User: The target is the transcriptional regulator MraZ from Desulfobulbaceae.

Target sequence: MSEQFVRNQPSRFRGRSEHALDGKGRLNVPSRFRDVLLRDYDDRLLITPPWRNCLRIYPLPEWEKMEATLLDKEKKDPRFQKMIRYLIGGSIECQIDKNSRILLPVHLRNLLNLKKDVVMNGMGPFFEIWDKETWEAESIMTEQDFDAFDATLHDLGLF

Starting binder: SKSELTKNPENREILEDLAVIFYYAGAAEALRKATSEQLEKLIEAYKKYSPDELLMFIEFAAADAGGGSDDEILNLLLSFLIDD

All structures and outcomes here are computed, so "better" and "worse" reflect predictions rather than measured affinities.

Does Tyr49Phe + Phe80Gln weaken the binder's hold? Binder Tyr49 touches target Thr69 and hydrogen-bonds to Lys73, while binder Phe80 rests against target Arg79 and Phe80.

Advisor: Yes, the predicted hold is weaker, and no reliable pose emerges. Losing either the hydrogen-bonding hydroxyl or the aromatic packing could be responsible.

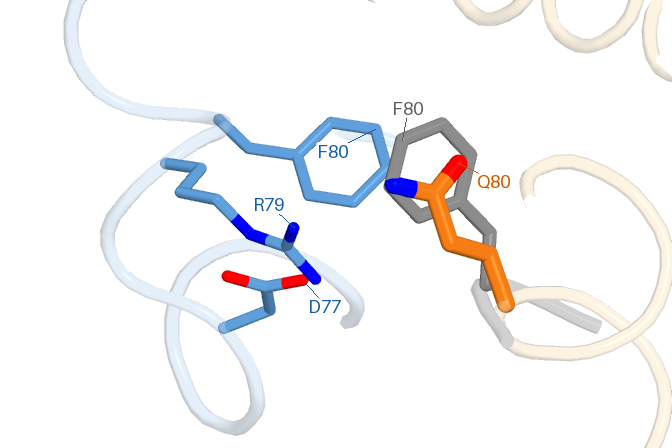
Phe80Gln near target Asp77, Arg79 and Phe80, with the old side chain gray, the new one orange and target residues blue. Here and below, any dashes link polar atoms that lie close in one sampled model; the text goes by what most predictions agree on, which may be fewer bonds.

User: With Glu59Lys + Ser79Ala, is binding tightened or loosened? Glu59 hydrogen-bonds to target Trp51 and forms salt bridges with Arg52 and Arg56. Ser79 hydrogen-bonds to target Arg79.

Advisor: Greatly loosened, by prediction, with the binder's placement uncertain. Lysine would bring positive charge to two arginines, a likely cost, though alanine also forfeits a hydrogen bond.

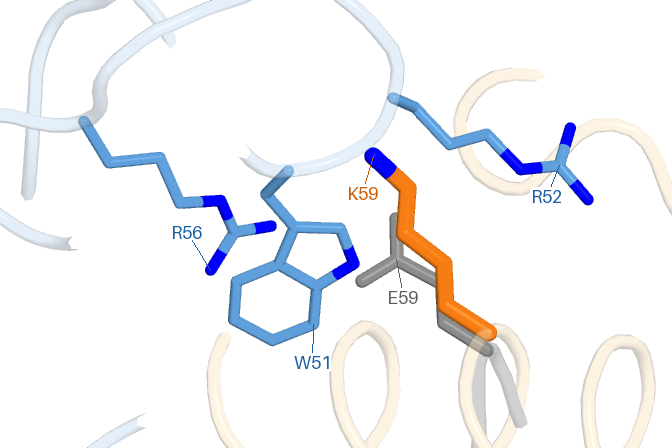
Glu59Lys near target Trp51, Arg52 and Arg56.

User: Does Glu16Met + Tyr23Phe bind less or more avidly than the parent sequence? Glu16 lies against target Leu158, and Tyr23 against Met141 and Phe149.

Advisor: More avidly, in the model, so both changes carry forward. Met16 adds target Leu153 to its contacts, and Phe23 adds Asp145. Shedding a charge and a hydroxyl plausibly suits this largely hydrophobic surface.

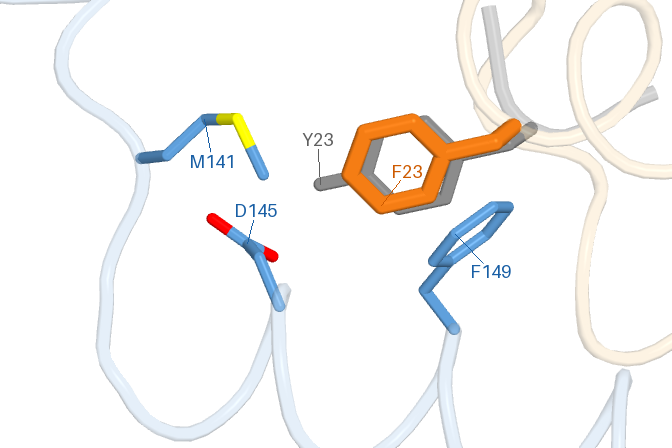
Tyr23Phe near target Met141, Asp145 and Phe149.

User: Is Asp52Ala + Asp64Tyr predicted to be an improvement? Asp52 touches target Met66 and Pro125, while Asp64, on the same helix, has no steady contact.

Advisor: Yes, a large one, and this becomes the parent sequence. Ala52 keeps both contacts, Tyr64 leans on target Arg79, and binder Tyr24 gains a backbone hydrogen bond to target Arg52. The new packing may help, as may removing an acid that starts out close to target Glu62.

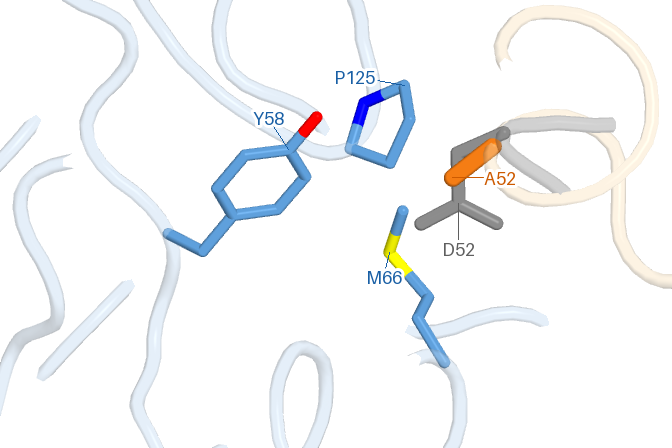
Asp52Ala near target Tyr58, Met66 and Pro125.

User: Is Ala28Gly + Tyr64Leu a gain or a loss? Ala28 makes a backbone hydrogen bond with target Thr152, and Tyr64 contacts target Arg79.

Advisor: A wash, as predicted, so the parent stays. Gly28 only grazes Thr152, while Leu64 still packs against Arg79, suggesting that this contact needs no aromatic ring.

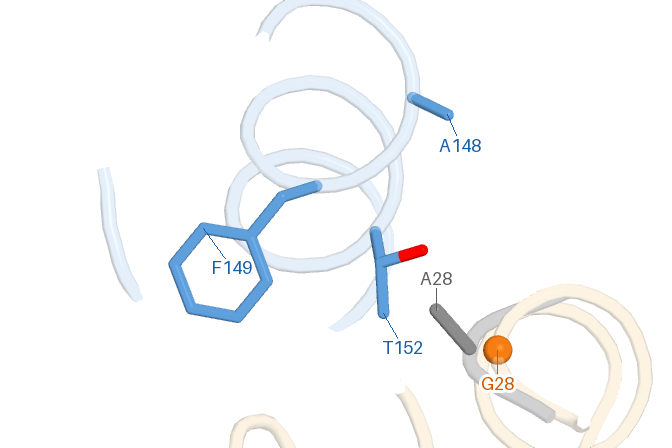
Ala28Gly near target Ala148, Phe149 and Thr152.

User: Does Glu13Arg + Glu29Ile reduce the hold? Glu13 has no lasting contact, and Glu29 just brushes target Ala148 and Thr152.

Advisor: No, the computed hold is about the same, and neither change is kept. Arg13 finds no partner either. Ile29 settles against target Ala148, perhaps too peripheral a contact to matter.

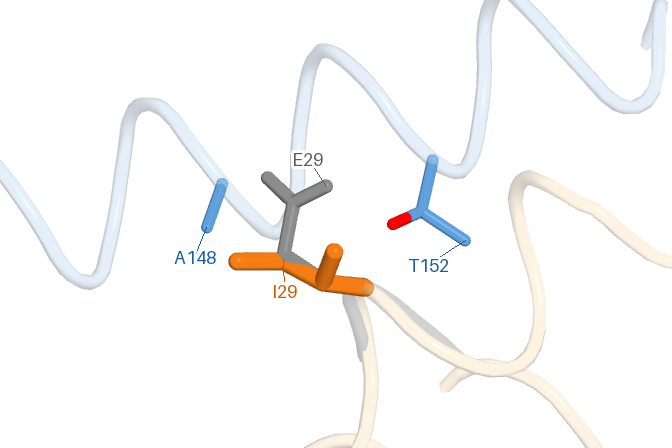
Glu29Ile near target Ala148 and Thr152.

User: Does Phe57Trp + Ser79Thr tighten or loosen binding? Phe57 sits against target Thr69, Lys73 and Phe80, and Ser79 bonds to target Arg79.

Advisor: It loosens predicted binding sharply. Trp57 additionally reaches target Leu70, but Thr79 loses the hydrogen bond. Binder Glu53 and Phe80 also lose contacts, and binder Asp83 loses its salt bridge to target Lys73. The added bulk may be displacing its neighbors.

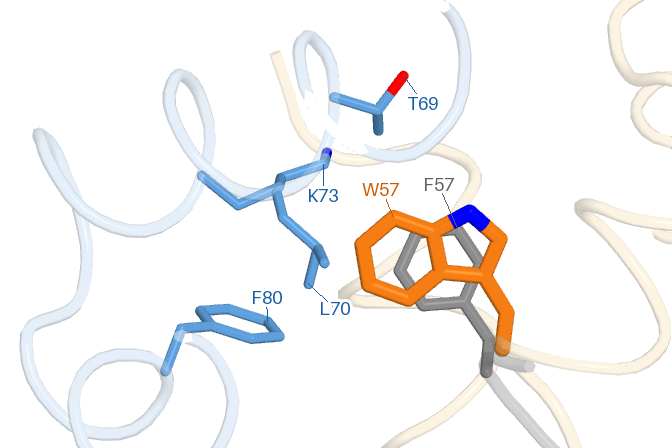
Phe57Trp near target Thr69, Leu70, Lys73 and Phe80.

User: Is Ala52Asp + Tyr64Pro a less or more avid binder? Ala52 touches target Met66 and Pro125, and Tyr64 touches Arg79.

Advisor: Far less avid, by prediction, and it is dropped. Asp52 retains only Pro125, Pro64 has no steady contact, and binder Ser79 loses its bond to target Arg79. Proline may distort the helix, and the restored acid may also cost something.

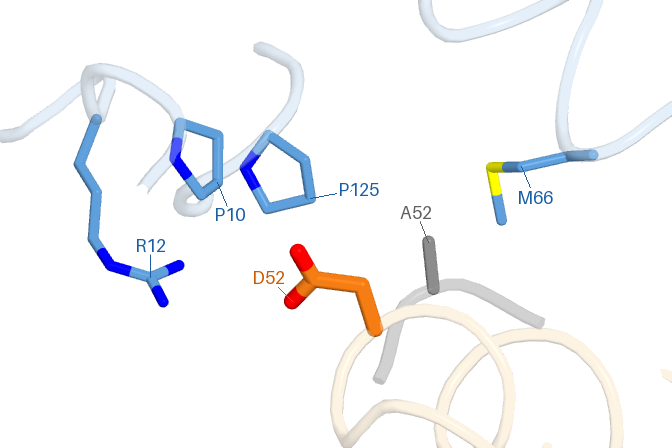
Ala52Asp shown with target Pro10, Arg12, Met66 and Pro125.

User: Does Glu10Tyr + Phe80Leu improve on the parent? Glu10 has no stable contact. Binder Phe80 meets target Arg79 and Phe80, with a backbone hydrogen bond to Lys73.

Advisor: No, it is a predicted step backward. Tyr10 gains nothing, and Leu80 keeps the backbone bond and target Phe80 but lets go of Arg79. A broad ring probably spans these two target residues better.

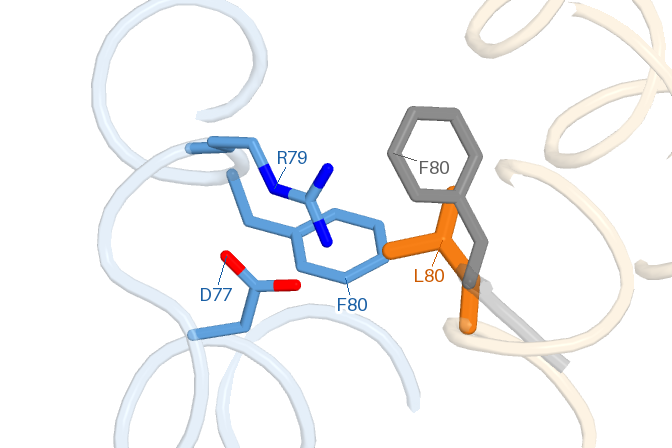
Phe80Leu near target Asp77, Arg79 and Phe80.

User: Is Met56Tyr + Glu59Arg a gain or a loss? Met56 nestles among target Met66, Leu70 and Leu87, and Glu59 bonds to Trp51, Arg52 and Arg56.

Advisor: A heavy loss in the model. Tyr56 touches more of the target and hydrogen-bonds to its Tyr58, but Arg59 trades salt bridges for like charges beside Arg52 and Arg56. Repulsion would fit the Lys59 result too, although the tyrosine may also crowd the site.

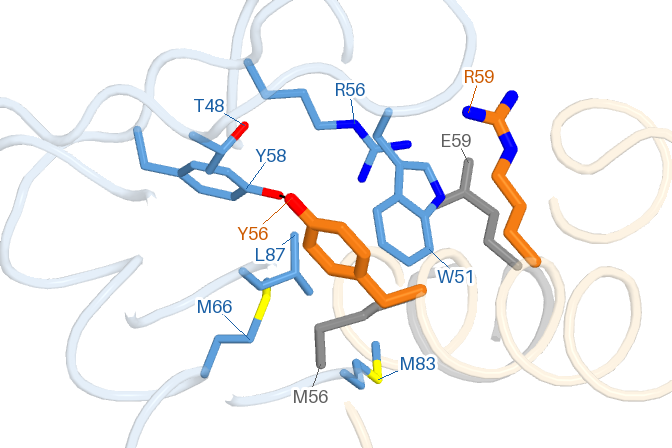
Met56Tyr + Glu59Arg near target Thr48, Trp51, Arg56, Tyr58, Met66, Met83 and Leu87.

User: Does Gly26Gln + Tyr64Lys weaken the hold? Gly26, in a loop, skims target Arg52, and Tyr64 rests on target Arg79.

Advisor: Yes, the predicted hold is reduced. Gln26 hydrogen-bonds to Arg52, but binder Tyr24 loses its own bond there, so little may be gained. Lys64 makes no steady contact, plausibly because Arg79 repels it.

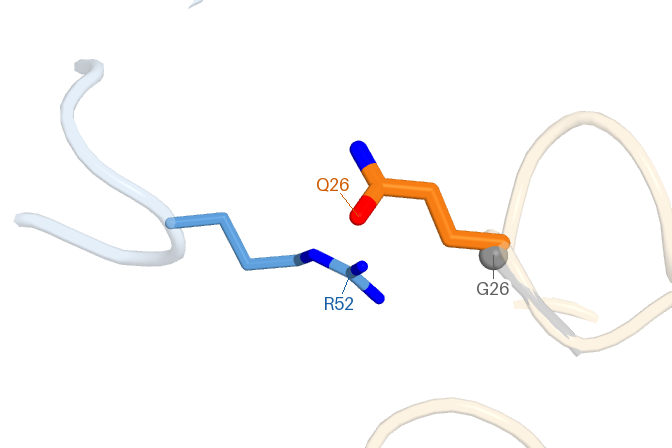
Gly26Gln near target Arg52.

User: With Arg12Leu + Phe60Asp, is binding tighter or looser? Arg12 touches target Leu158 and hydrogen-bonds to the Gly157 backbone. Phe60 lies on target Phe80 and Met83.

Advisor: Much looser, as modelled, with no dependable pose. Burying a carboxylate against hydrophobic residues is probably costly, and leucine cannot replace the arginine's hydrogen bond.

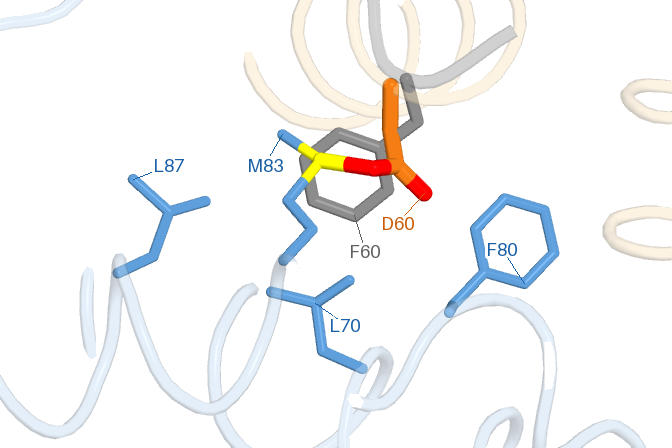
Phe60Asp near target Leu70, Phe80, Met83 and Leu87.

User: Does Thr6Leu + Phe57Tyr bind less or more avidly? Thr6 lightly touches target residues 156 to 158, and Phe57 contacts Thr69, Lys73 and Phe80.

Advisor: Far less avidly, by prediction. Leu6 packs against target Gly157, whose bond to binder Arg12 disappears. Tyr57 touches target Thr69 and Leu70 but leaves Lys73 and Phe80, and binder Glu53 and Ser79 lose contacts. Together with the Trp57 variant, this suggests little room beyond phenylalanine.

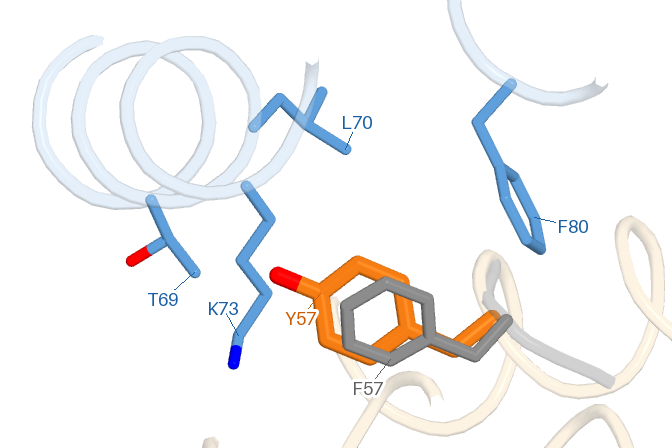
Phe57Tyr near target Thr69, Leu70, Lys73 and Phe80.

User: Is Glu10Asn + Ala52Arg expected to be an improvement? Glu10 lacks a steady partner, and Ala52 sits against target Met66 and Pro125.

Advisor: No, it is a big predicted step backward, and the complex cannot be placed with confidence. Arginine may be too bulky here, despite the opposite charge of nearby target Glu62.

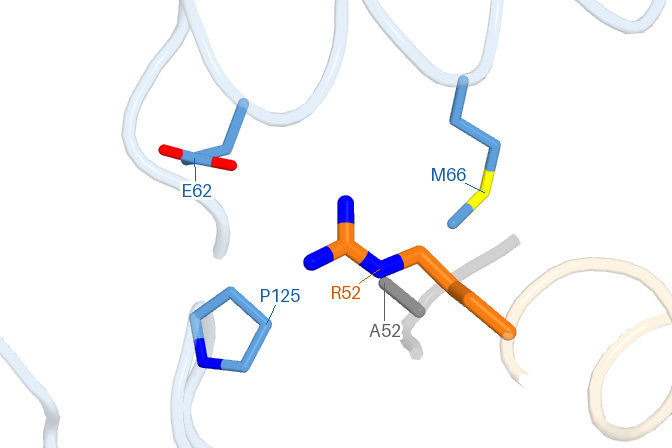
Ala52Arg near target Glu62, Met66 and Pro125.

User: Is Phe60Met + Ala63Glu a gain or a loss? Phe60 contacts target Phe80 and Met83, while Ala63 has no regular contact.

Advisor: A predicted gain, and both changes join the parent sequence. Met60 keeps both partners, and Glu63 and binder Met56 now reach target Trp51. Binder Tyr24, Ala52 and Met56 each give up a contact. Flexible methionine may fit well, and glutamate may suit the arginines near Trp51, but their effects cannot be separated.

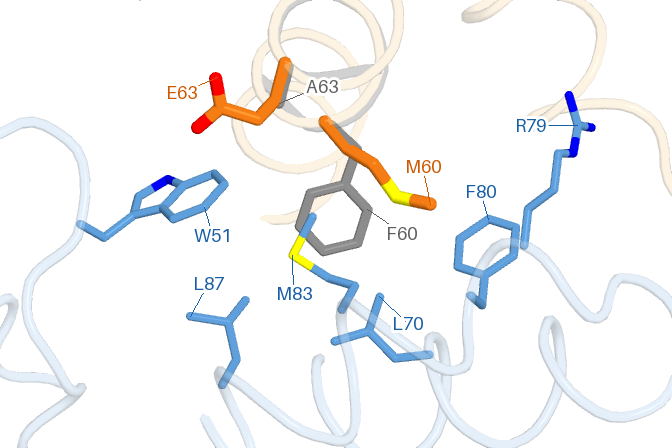
Phe60Met + Ala63Glu near target Trp51, Leu70, Arg79, Phe80, Met83 and Leu87.

User: Does Leu15Ile + Glu63Arg reduce the hold? Leu15 touches target Leu158, and Glu63 touches target Trp51.

Advisor: Yes, the computed hold is weaker. Ile15 adds target Leu156, Arg63 adds Met83, and binder Tyr24 and Glu59 regain bonds to target Arg52. These contacts do not explain the decline, though positive charge near the target's arginines might.

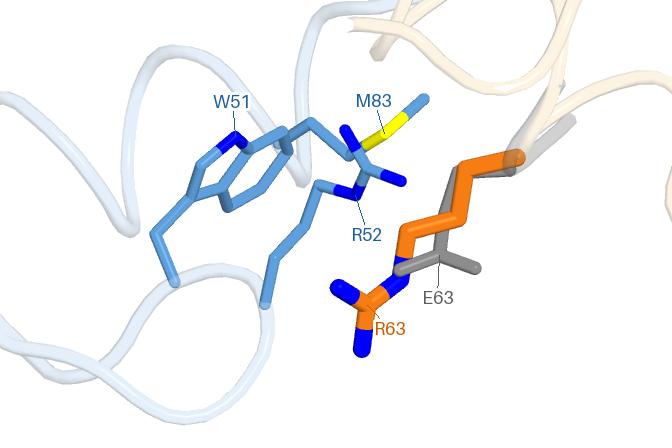
Glu63Arg near target Trp51, Arg52 and Met83.

User: Which design is best overall, and what does this target want?

Advisor: The best carries Glu16Met + Tyr23Phe + Asp52Ala + Phe60Met + Ala63Glu + Asp64Tyr. It is predicted to bind far better than the starting binder, with a confidently modelled interface.

Final binder: SKSELTKNPENREILMDLAVIFFYAGAAEALRKATSEQLEKLIEAYKKYSPAELLMFIEMAAEYAGGGSDDEILNLLLSFLIDD

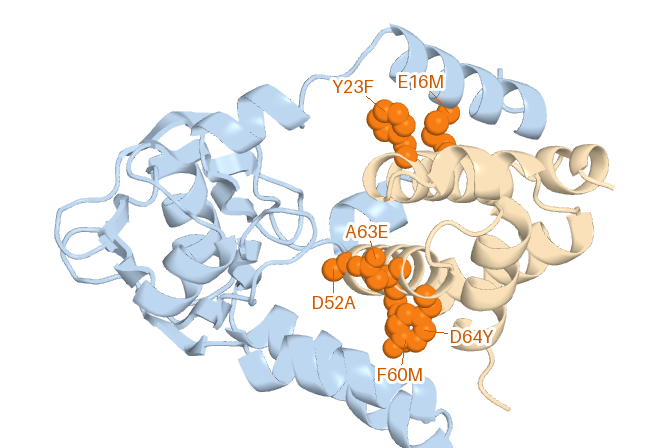
The final complex, with the target pale blue, the binder pale orange and side chains that differ from the start as orange spheres.

Because the changes come in pairs, each position's preference is an inference. On the binder's main contact helix, the predictions favor a small, neutral residue at 52 and hydrophobic side chains at 56, 57 and 60, facing the target's Met66, Phe80, Met83 and Leu87. Phenylalanine suits 57, and methionine suits 56 and 60. They also favor glutamate at 59 and 63, around target Trp51 and its neighboring arginines, and tyrosine or leucine at 64 against target Arg79.

Elsewhere, the predictions favor binder Met16 and Phe23 on the target's hydrophobic C-terminal stretch, with binder Arg12 bonding to its backbone. Binder Tyr49, Ser79 and Phe80 appear worth keeping for their contacts with target Lys73 and Arg79.

They disfavor positive charge at binder positions 59, 63 and 64, aspartate at 52 or 60, arginine at 52, larger aromatics at 57 and proline at 64. Extra contacts seem to offer little when they bring like charges together or displace existing bonds.